# Mutating a minibinder against an archaeal cytidyltransferase-like protein

The target was a cytidyltransferase-like domain-containing protein from Archaea.

Target sequence: MEKIVVLGRFQPFHKGHEHLVKSAASLGKVTIAIGSSEAEQDPDNPWSREERTAMVRAWANSEGIEIEVVCIPDINDPPNWVKHATDYHGDGALATSDEITAQLYRQAGWKVHEIPMSLRENLQGWRVRQTMKMISMIQEEDVLRNVLQESLPDEIINWFFADNERIRRLAFLGPNVETPG

Starting binder: GLSEAENPRFIRDLRQFLESMPDLSPDELREKLDDFIAKHAGFFAMSDEERERYIRSIARQVLRGE

Here is the predicted structure of the unmutated complex.
Amino acid sequence: MEKIVVLGRFQPFHKGHEHLVKSAASLGKVTIAIGSSEAEQDPDNPWSREERTAMVRAWANSEGIEIEVVCIPDINDPPNWVKHATDYHGDGALATSDEITAQLYRQAGWKVHEIPMSLRENLQGWRVRQTMKMISMIQEEDVLRNVLQESLPDEIINWFFADNERIRRLAFLGPNVETPG
Amino acid sequence: GLSEAENPRFIRDLRQFLESMPDLSPDELREKLDDFIAKHAGFFAMSDEERERYIRSIARQVLRGE
């Protein structure tokens, strides 16, 4: 069975990622590669690599999808990105909805499966995080689920509800927040 | 019950507020968010200190670059 690599930051794992991974699972054995693995606790990267790994595994388990998860630290060397990433996720094919990523992997000789996205699946992580920050101090879970279910799979919402600090941390992350922690 | 009636109304007000935010200056947003939280205080779980930090953080994030 061919290894199918799916790249993302998963800050957080949203319905666009869900569609991508489900599509990849129909093609082969999925390896989820978490990028920017060392970035955490800032407005663009609120969740650690451990937290992102945990939410992705919780979702995959609920779907009955076997996955491998690897973490890829950033490199400031764009021409060598695919070689760098391959040290972590290994050889295989890529499934992606991002044209720039598709071009990079094709230029490196990879097979690429371009995955189309519907309007509901074409989500941007920063917009999801913006909404989550705005609702981060609301205590009513029914309200939170009503808002989040448009962007997040149910199992990801459940992961956030298991420890409400995961959402509430967003309330204070920003340019005027003090030092991390 | 009362929470059933309150939740749909709060969700509607919240979505309307979220939709209006991009059009507000930071000073307008601070004032309107403060009023929104006060109006719907039962739906929020924060200390007075947390409320001040939260409002300030949101107002700063909405700023546009010059």

All structures and effects on binding were computed, not measured.

## Q61Y/G65H

In binder helix 3, Gln61 packed against and hydrogen-bonded to target Lys133, while Gly65 had no stable contact. The predicted effect was positive, and this candidate became the current lead.

Tyr61 lay against target Pro43, Arg129, Gln130 and Lys133, hydrogen-bonding to Arg129 and the Trp126 backbone. His65 hydrogen-bonded to target Asp44 and touched Trp126. Polar rings probably suited this patch by combining packing with hydrogen bonding.

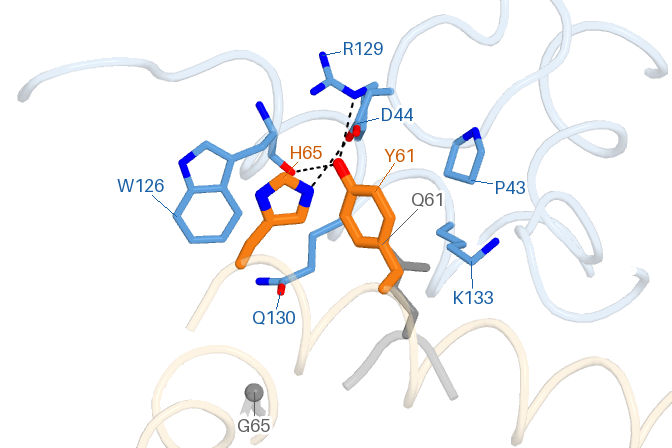
Q61Y/G65H near target Asp44, Trp126 and Lys133, with old side chains gray, new ones orange and target residues blue. These views use one predicted model apiece and draw its polar contacts as dashes; the text goes by what most predictions agree on, which may be fewer bonds.

## I11Y/F44W/H65M

Ile11 in helix 1 touched target Val143 and Asn146, loop residue Phe44 covered target Met137 and Ile138, and His65 met target Asp44 and Trp126. The predicted effect was strongly negative.

No reliable binding pose emerged. Crowding by larger rings or loss of the histidine's hydrogen bond may have contributed.

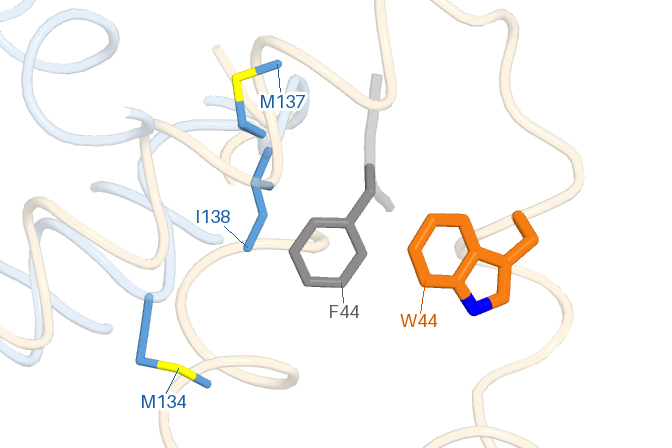
F44W overlaid on the lead's pose, near target Met137 and Ile138.

## P22N/R60D/R64S

Pro22 in helix 1 lacked a stable contact. In helix 3, Arg60 grazed target Asn176 and Arg64 formed a salt bridge with target Asp44. With a positive predicted effect, this candidate took over as lead.

Asn22 touched target Trp126 and hydrogen-bonded to Gln130. Asp60 and Ser64 made no lasting contacts, but Tyr61 gained a hydrogen bond to target Asp44. The new bonds may have outweighed the lost salt bridge.

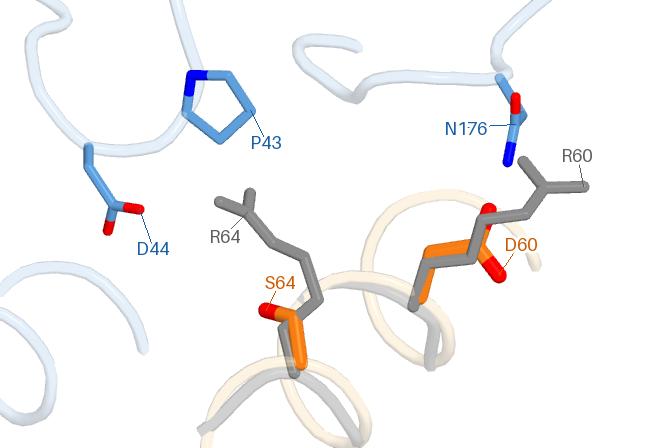
R60D/R64S near target Pro43, Asp44 and Asn176.

## F17R/F44M

Phe17 in helix 1 rested on target Met134, and Phe44 on target Met137 and Ile138. Replacing both had a strongly negative predicted effect.

The binder could not be placed with confidence. A charged arginine beside the target's nonpolar Met134 was a plausible cause, though it was never tested alone.

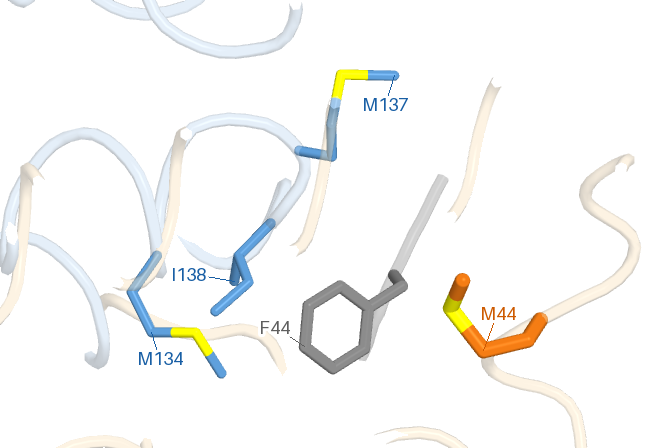
F44M overlaid on the lead's pose, near target Met137 and Ile138.

## F36W/V62L

Phe36 in helix 2 contacted target Met134, and Val62 in helix 3 contacted target Gln130. The effect was predicted to be negative.

Both larger residues kept their partners, but binder Arg15 lost its hydrogen bonds to target Asn146, and Ile11 left target Val143. Extra bulk may have shifted helix 1.

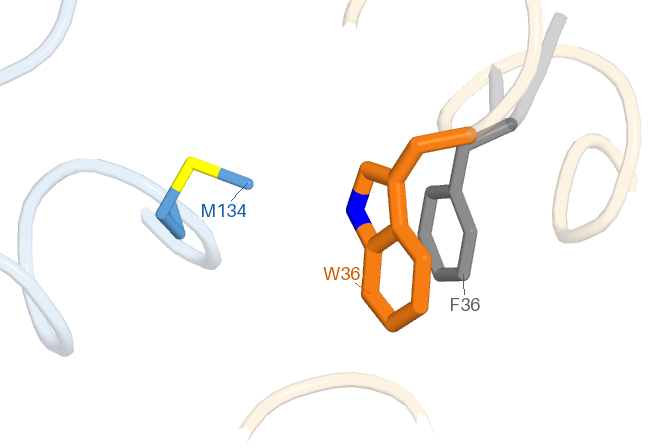
F36W beside target Met134.

## L2I/F10L/Y54K

The backbone of loop residue Leu2 hydrogen-bonded to target Glu140, and Phe10 in helix 1 touched target Ile138 and Val143. Tyr54 in helix 3 packed against target Met137 and Ala171 and bonded to the Lys133 and Met134 backbones. The predicted effect was large and negative.

No dependable pose was found, perhaps because two aromatic rings covering nonpolar surface disappeared together.

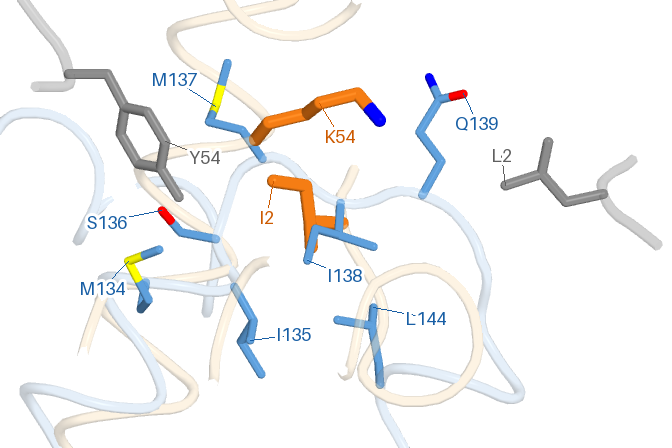
L2I/Y54K overlaid on the lead's pose, near target Met134, Met137 and Gln139.

## F44L/E50M

Phe44 lay on target Met137 and Ile138, and Glu50 in helix 3 on target Phe172. The predicted effect was neutral, so the lead stayed.

Leu44 retained only target Met137, while Met50 still touched target Phe172. A smaller hydrophobic residue apparently sufficed at position 44.

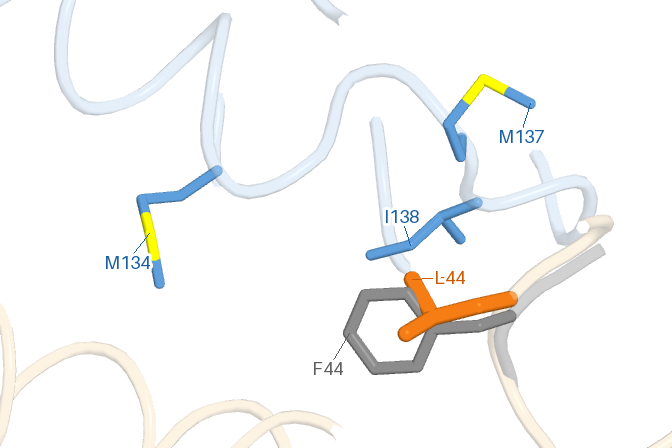
F44L near target Met134, Met137 and Ile138.

## R15K/N22P/L33D

Arg15 in helix 1 hydrogen-bonded to target Asn146 and paired with Glu150. Asn22 met target Trp126 and Gln130, and Leu33 in helix 2 touched target Met134. Together the mutations had a strongly negative predicted effect.

The pose was too uncertain to interpret. Burying aspartate beside a methionine was probably costly, and proline could not supply asparagine's hydrogen bond.

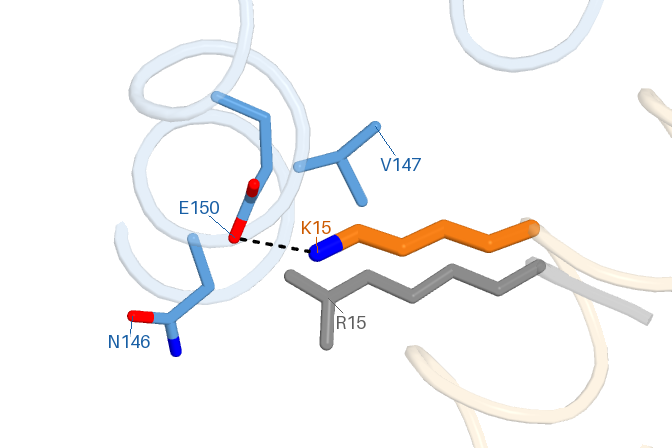
R15K near target Asn146, Val147 and Glu150.

## R15K/F17L

In the current lead, Arg15 still engaged target Asn146 and Glu150, and Phe17 target Met134. The predicted effect was positive, and both mutations were carried forward.

Lys15 kept only the salt bridge to target Glu150, and Leu17 merely brushed target Met134. These sparser contacts did not explain the gain. Still, lysine was tolerated here, pointing to N22P or L33D as the previous candidate's problem.

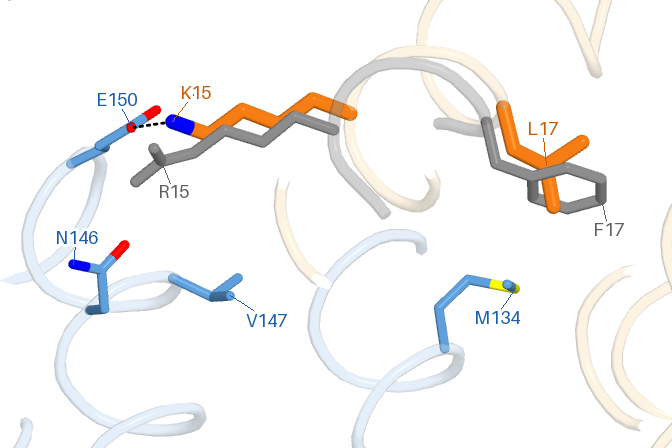
R15K/F17L near target Met134, Asn146 and Glu150.

## A45P/R53M

Loop residue Ala45 sat against target Gln139, and Arg53 in helix 3 against target Phe172. This pair's predicted effect was negative.

Met53 kept its partner, but Pro45 only skimmed target Met137 and Gln139, and neighboring Phe44 lost target Met137. Proline's rigid backbone may have reshaped the loop.

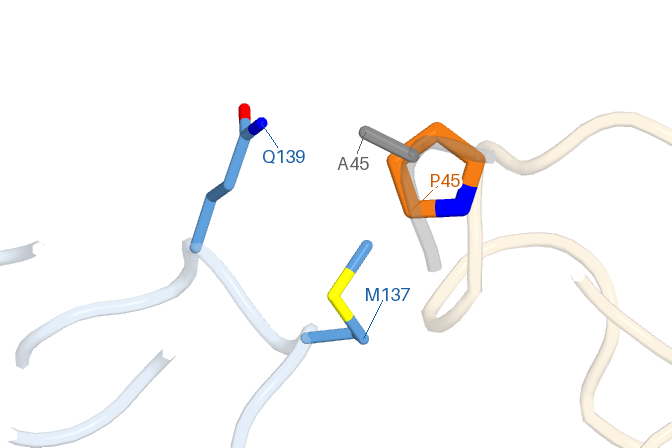
A45P near target Met137 and Gln139.

## L2H/A45P

Leu2 touched target Glu140, and Ala45 target Gln139. Again the predicted effect was negative.

His2 added a hydrogen bond to target Glu140, yet Pro45 made only glancing contact and Phe44 again lost target Met137. The repetition cast suspicion on proline without isolating it.

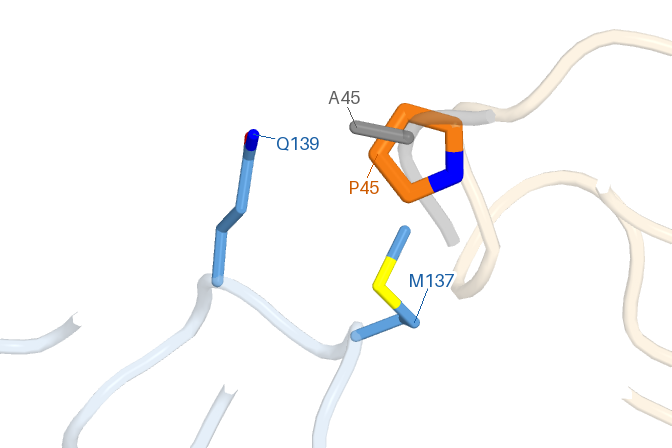
A45P in this candidate, beside target Met137 and Gln139.

## E50D/D60Y

In helix 3, Glu50 leaned on target Phe172 and Asp60 grazed target Pro175. A neutral predicted effect left the lead unchanged.

Asp50 kept its contact, and Tyr60 settled against target Pro175. Extra packing there seemed to offer little.

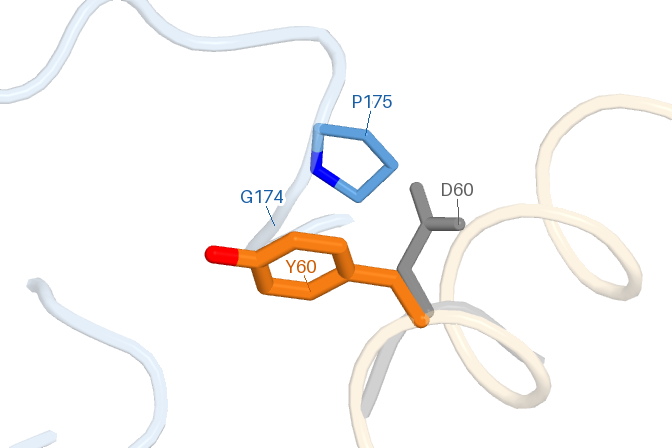
D60Y near target Gly174 and Pro175.

## F43H/R53M

Phe43 in helix 2 touched target Val143 and shared a backbone hydrogen bond with Gln139, while Arg53 met target Phe172. The predicted effect was about nil, and neither mutation was kept.

His43 preserved the backbone bond and traded target Val143 for packing and hydrogen bonding with Glu140, possibly an even exchange. Met53 stayed on target Phe172.

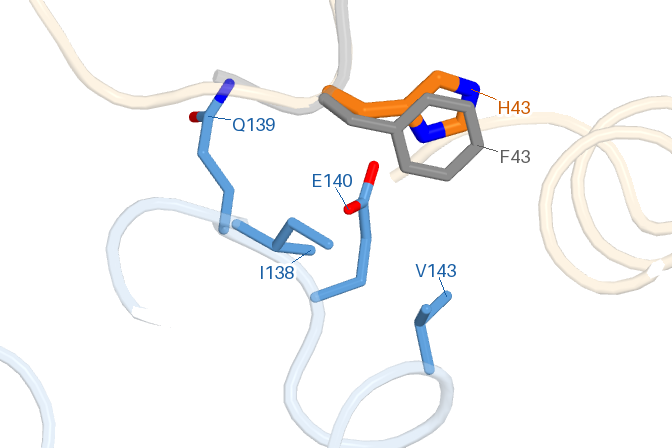
F43H near target Gln139, Glu140 and Val143.

## S57Y/H65S

Ser57 in helix 3 touched target Phe172 and hydrogen-bonded to Lys133 and the Ala171 and Leu173 backbones. His65 engaged target Asp44 and Trp126. A strongly negative effect was predicted.

Tyr57 lay against target Ala171 and Pro175, and Ser65 against target Trp126, but both positions lost their hydrogen bonds. Packing probably could not replace that polar network.

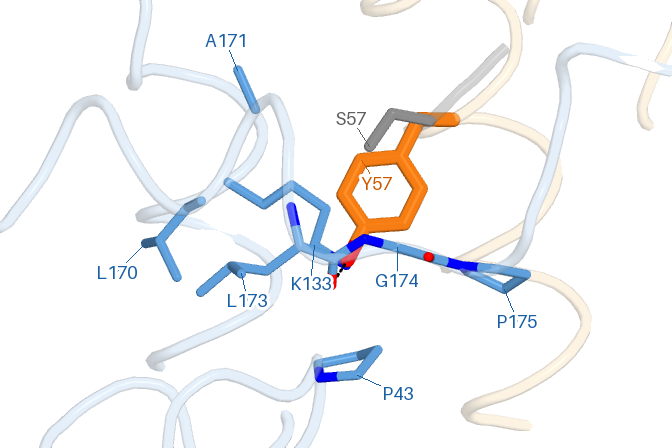
S57Y near target Lys133, Ala171, Leu173 and Pro175.

## M21S/I58V

Met21 in helix 1 and Ile58 in helix 3 both contacted target Met134, with Met21 also reaching target Gln130. Shortening them had a strongly negative predicted effect.

Ser21 hydrogen-bonded to target Gln130. Val58 still touched target Met134, but Ser21 and binder Phe36 did not, suggesting a looser hydrophobic pocket around it.

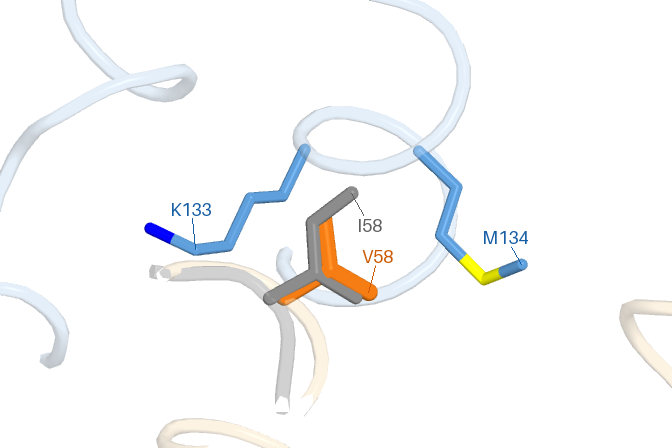
I58V near target Lys133 and Met134.

## A45P/Y54F

Ala45 touched target Gln139, while Tyr54 met target Met137 and Ala171 and bonded to the Lys133 and Met134 backbones. The predicted effect came out neutral, and the lead was retained.

Phe54 lost the hydrogen bonds but packed against target Met134, Met137 and Ala171, so the ring probably mattered more than the hydroxyl. Pro45 again made scant contact, and any cost was evidently modest or offset here.

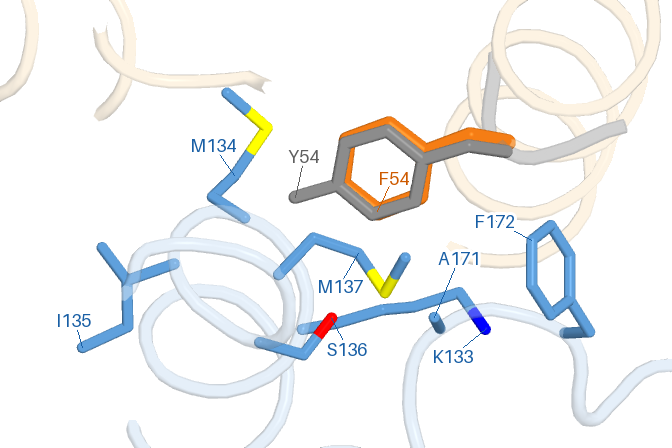
Y54F near target Met134, Met137 and Ala171.

## Y61M/H65D

Tyr61 hydrogen-bonded to target Asp44, Arg129 and the Trp126 backbone while touching Pro43, Gln130 and Lys133. His65 also engaged target Asp44 and Trp126. The predicted effect was sharply negative.

Met61 kept only target Gln130 and Lys133, and Asp65 hardly reached the target. Lost hydrogen bonds, and perhaps repulsion from target Asp44, were likely reasons.

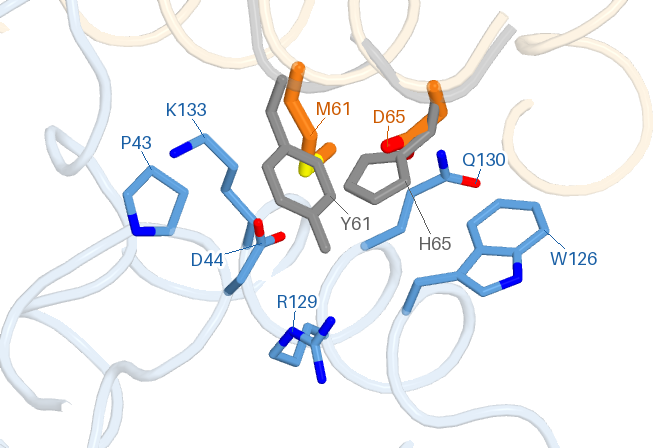
Y61M/H65D near target Asp44, Trp126 and Arg129.

## R15K/F17L/P22N/R60D/Q61Y/R64S/G65H

The best design combined Q61Y/G65H, P22N/R60D/R64S and R15K/F17L. Relative to the start, the predicted effect was strongly positive, and the interface was modelled with confidence.

Final binder: GLSEAENPRFIRDLKQLLESMNDLSPDELREKLDDFIAKHAGFFAMSDEERERYIRSIADYVLSHE

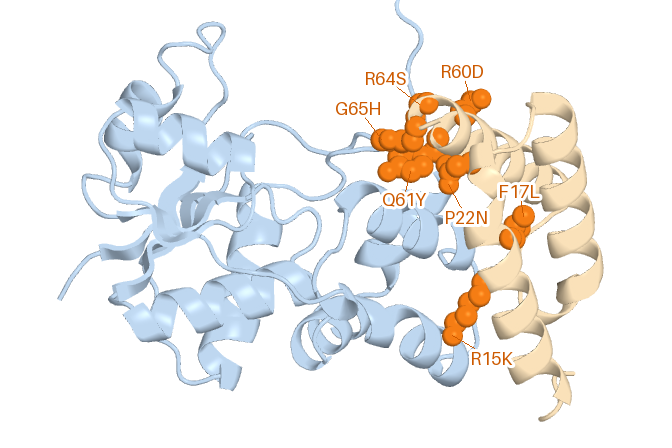
The final complex, with the target pale blue, the binder pale orange and mutated side chains as orange spheres.

The predictions favored hydrophobic cover for target Met134, supplied by binder Leu14, Met21, Leu33, Phe36 and Ile58. Binder Phe10, Phe44 and an aromatic residue at 54 extended that cover across target Met137, Ile138 and Val143.

Around this center they favored specific polar side chains: Tyr61 and His65 facing target Asp44 and Trp126, Asn22 facing target Gln130, a small Ser57 bonding to the target backbone, and a positive charge at 15 for target Glu150.

Although mutations always came in groups, the predictions argued against placing charges near target Met134, shrinking or overfilling its pocket, removing the hydrogen bonds at binder positions 57, 61 and 65, and, less consistently, putting proline at 45.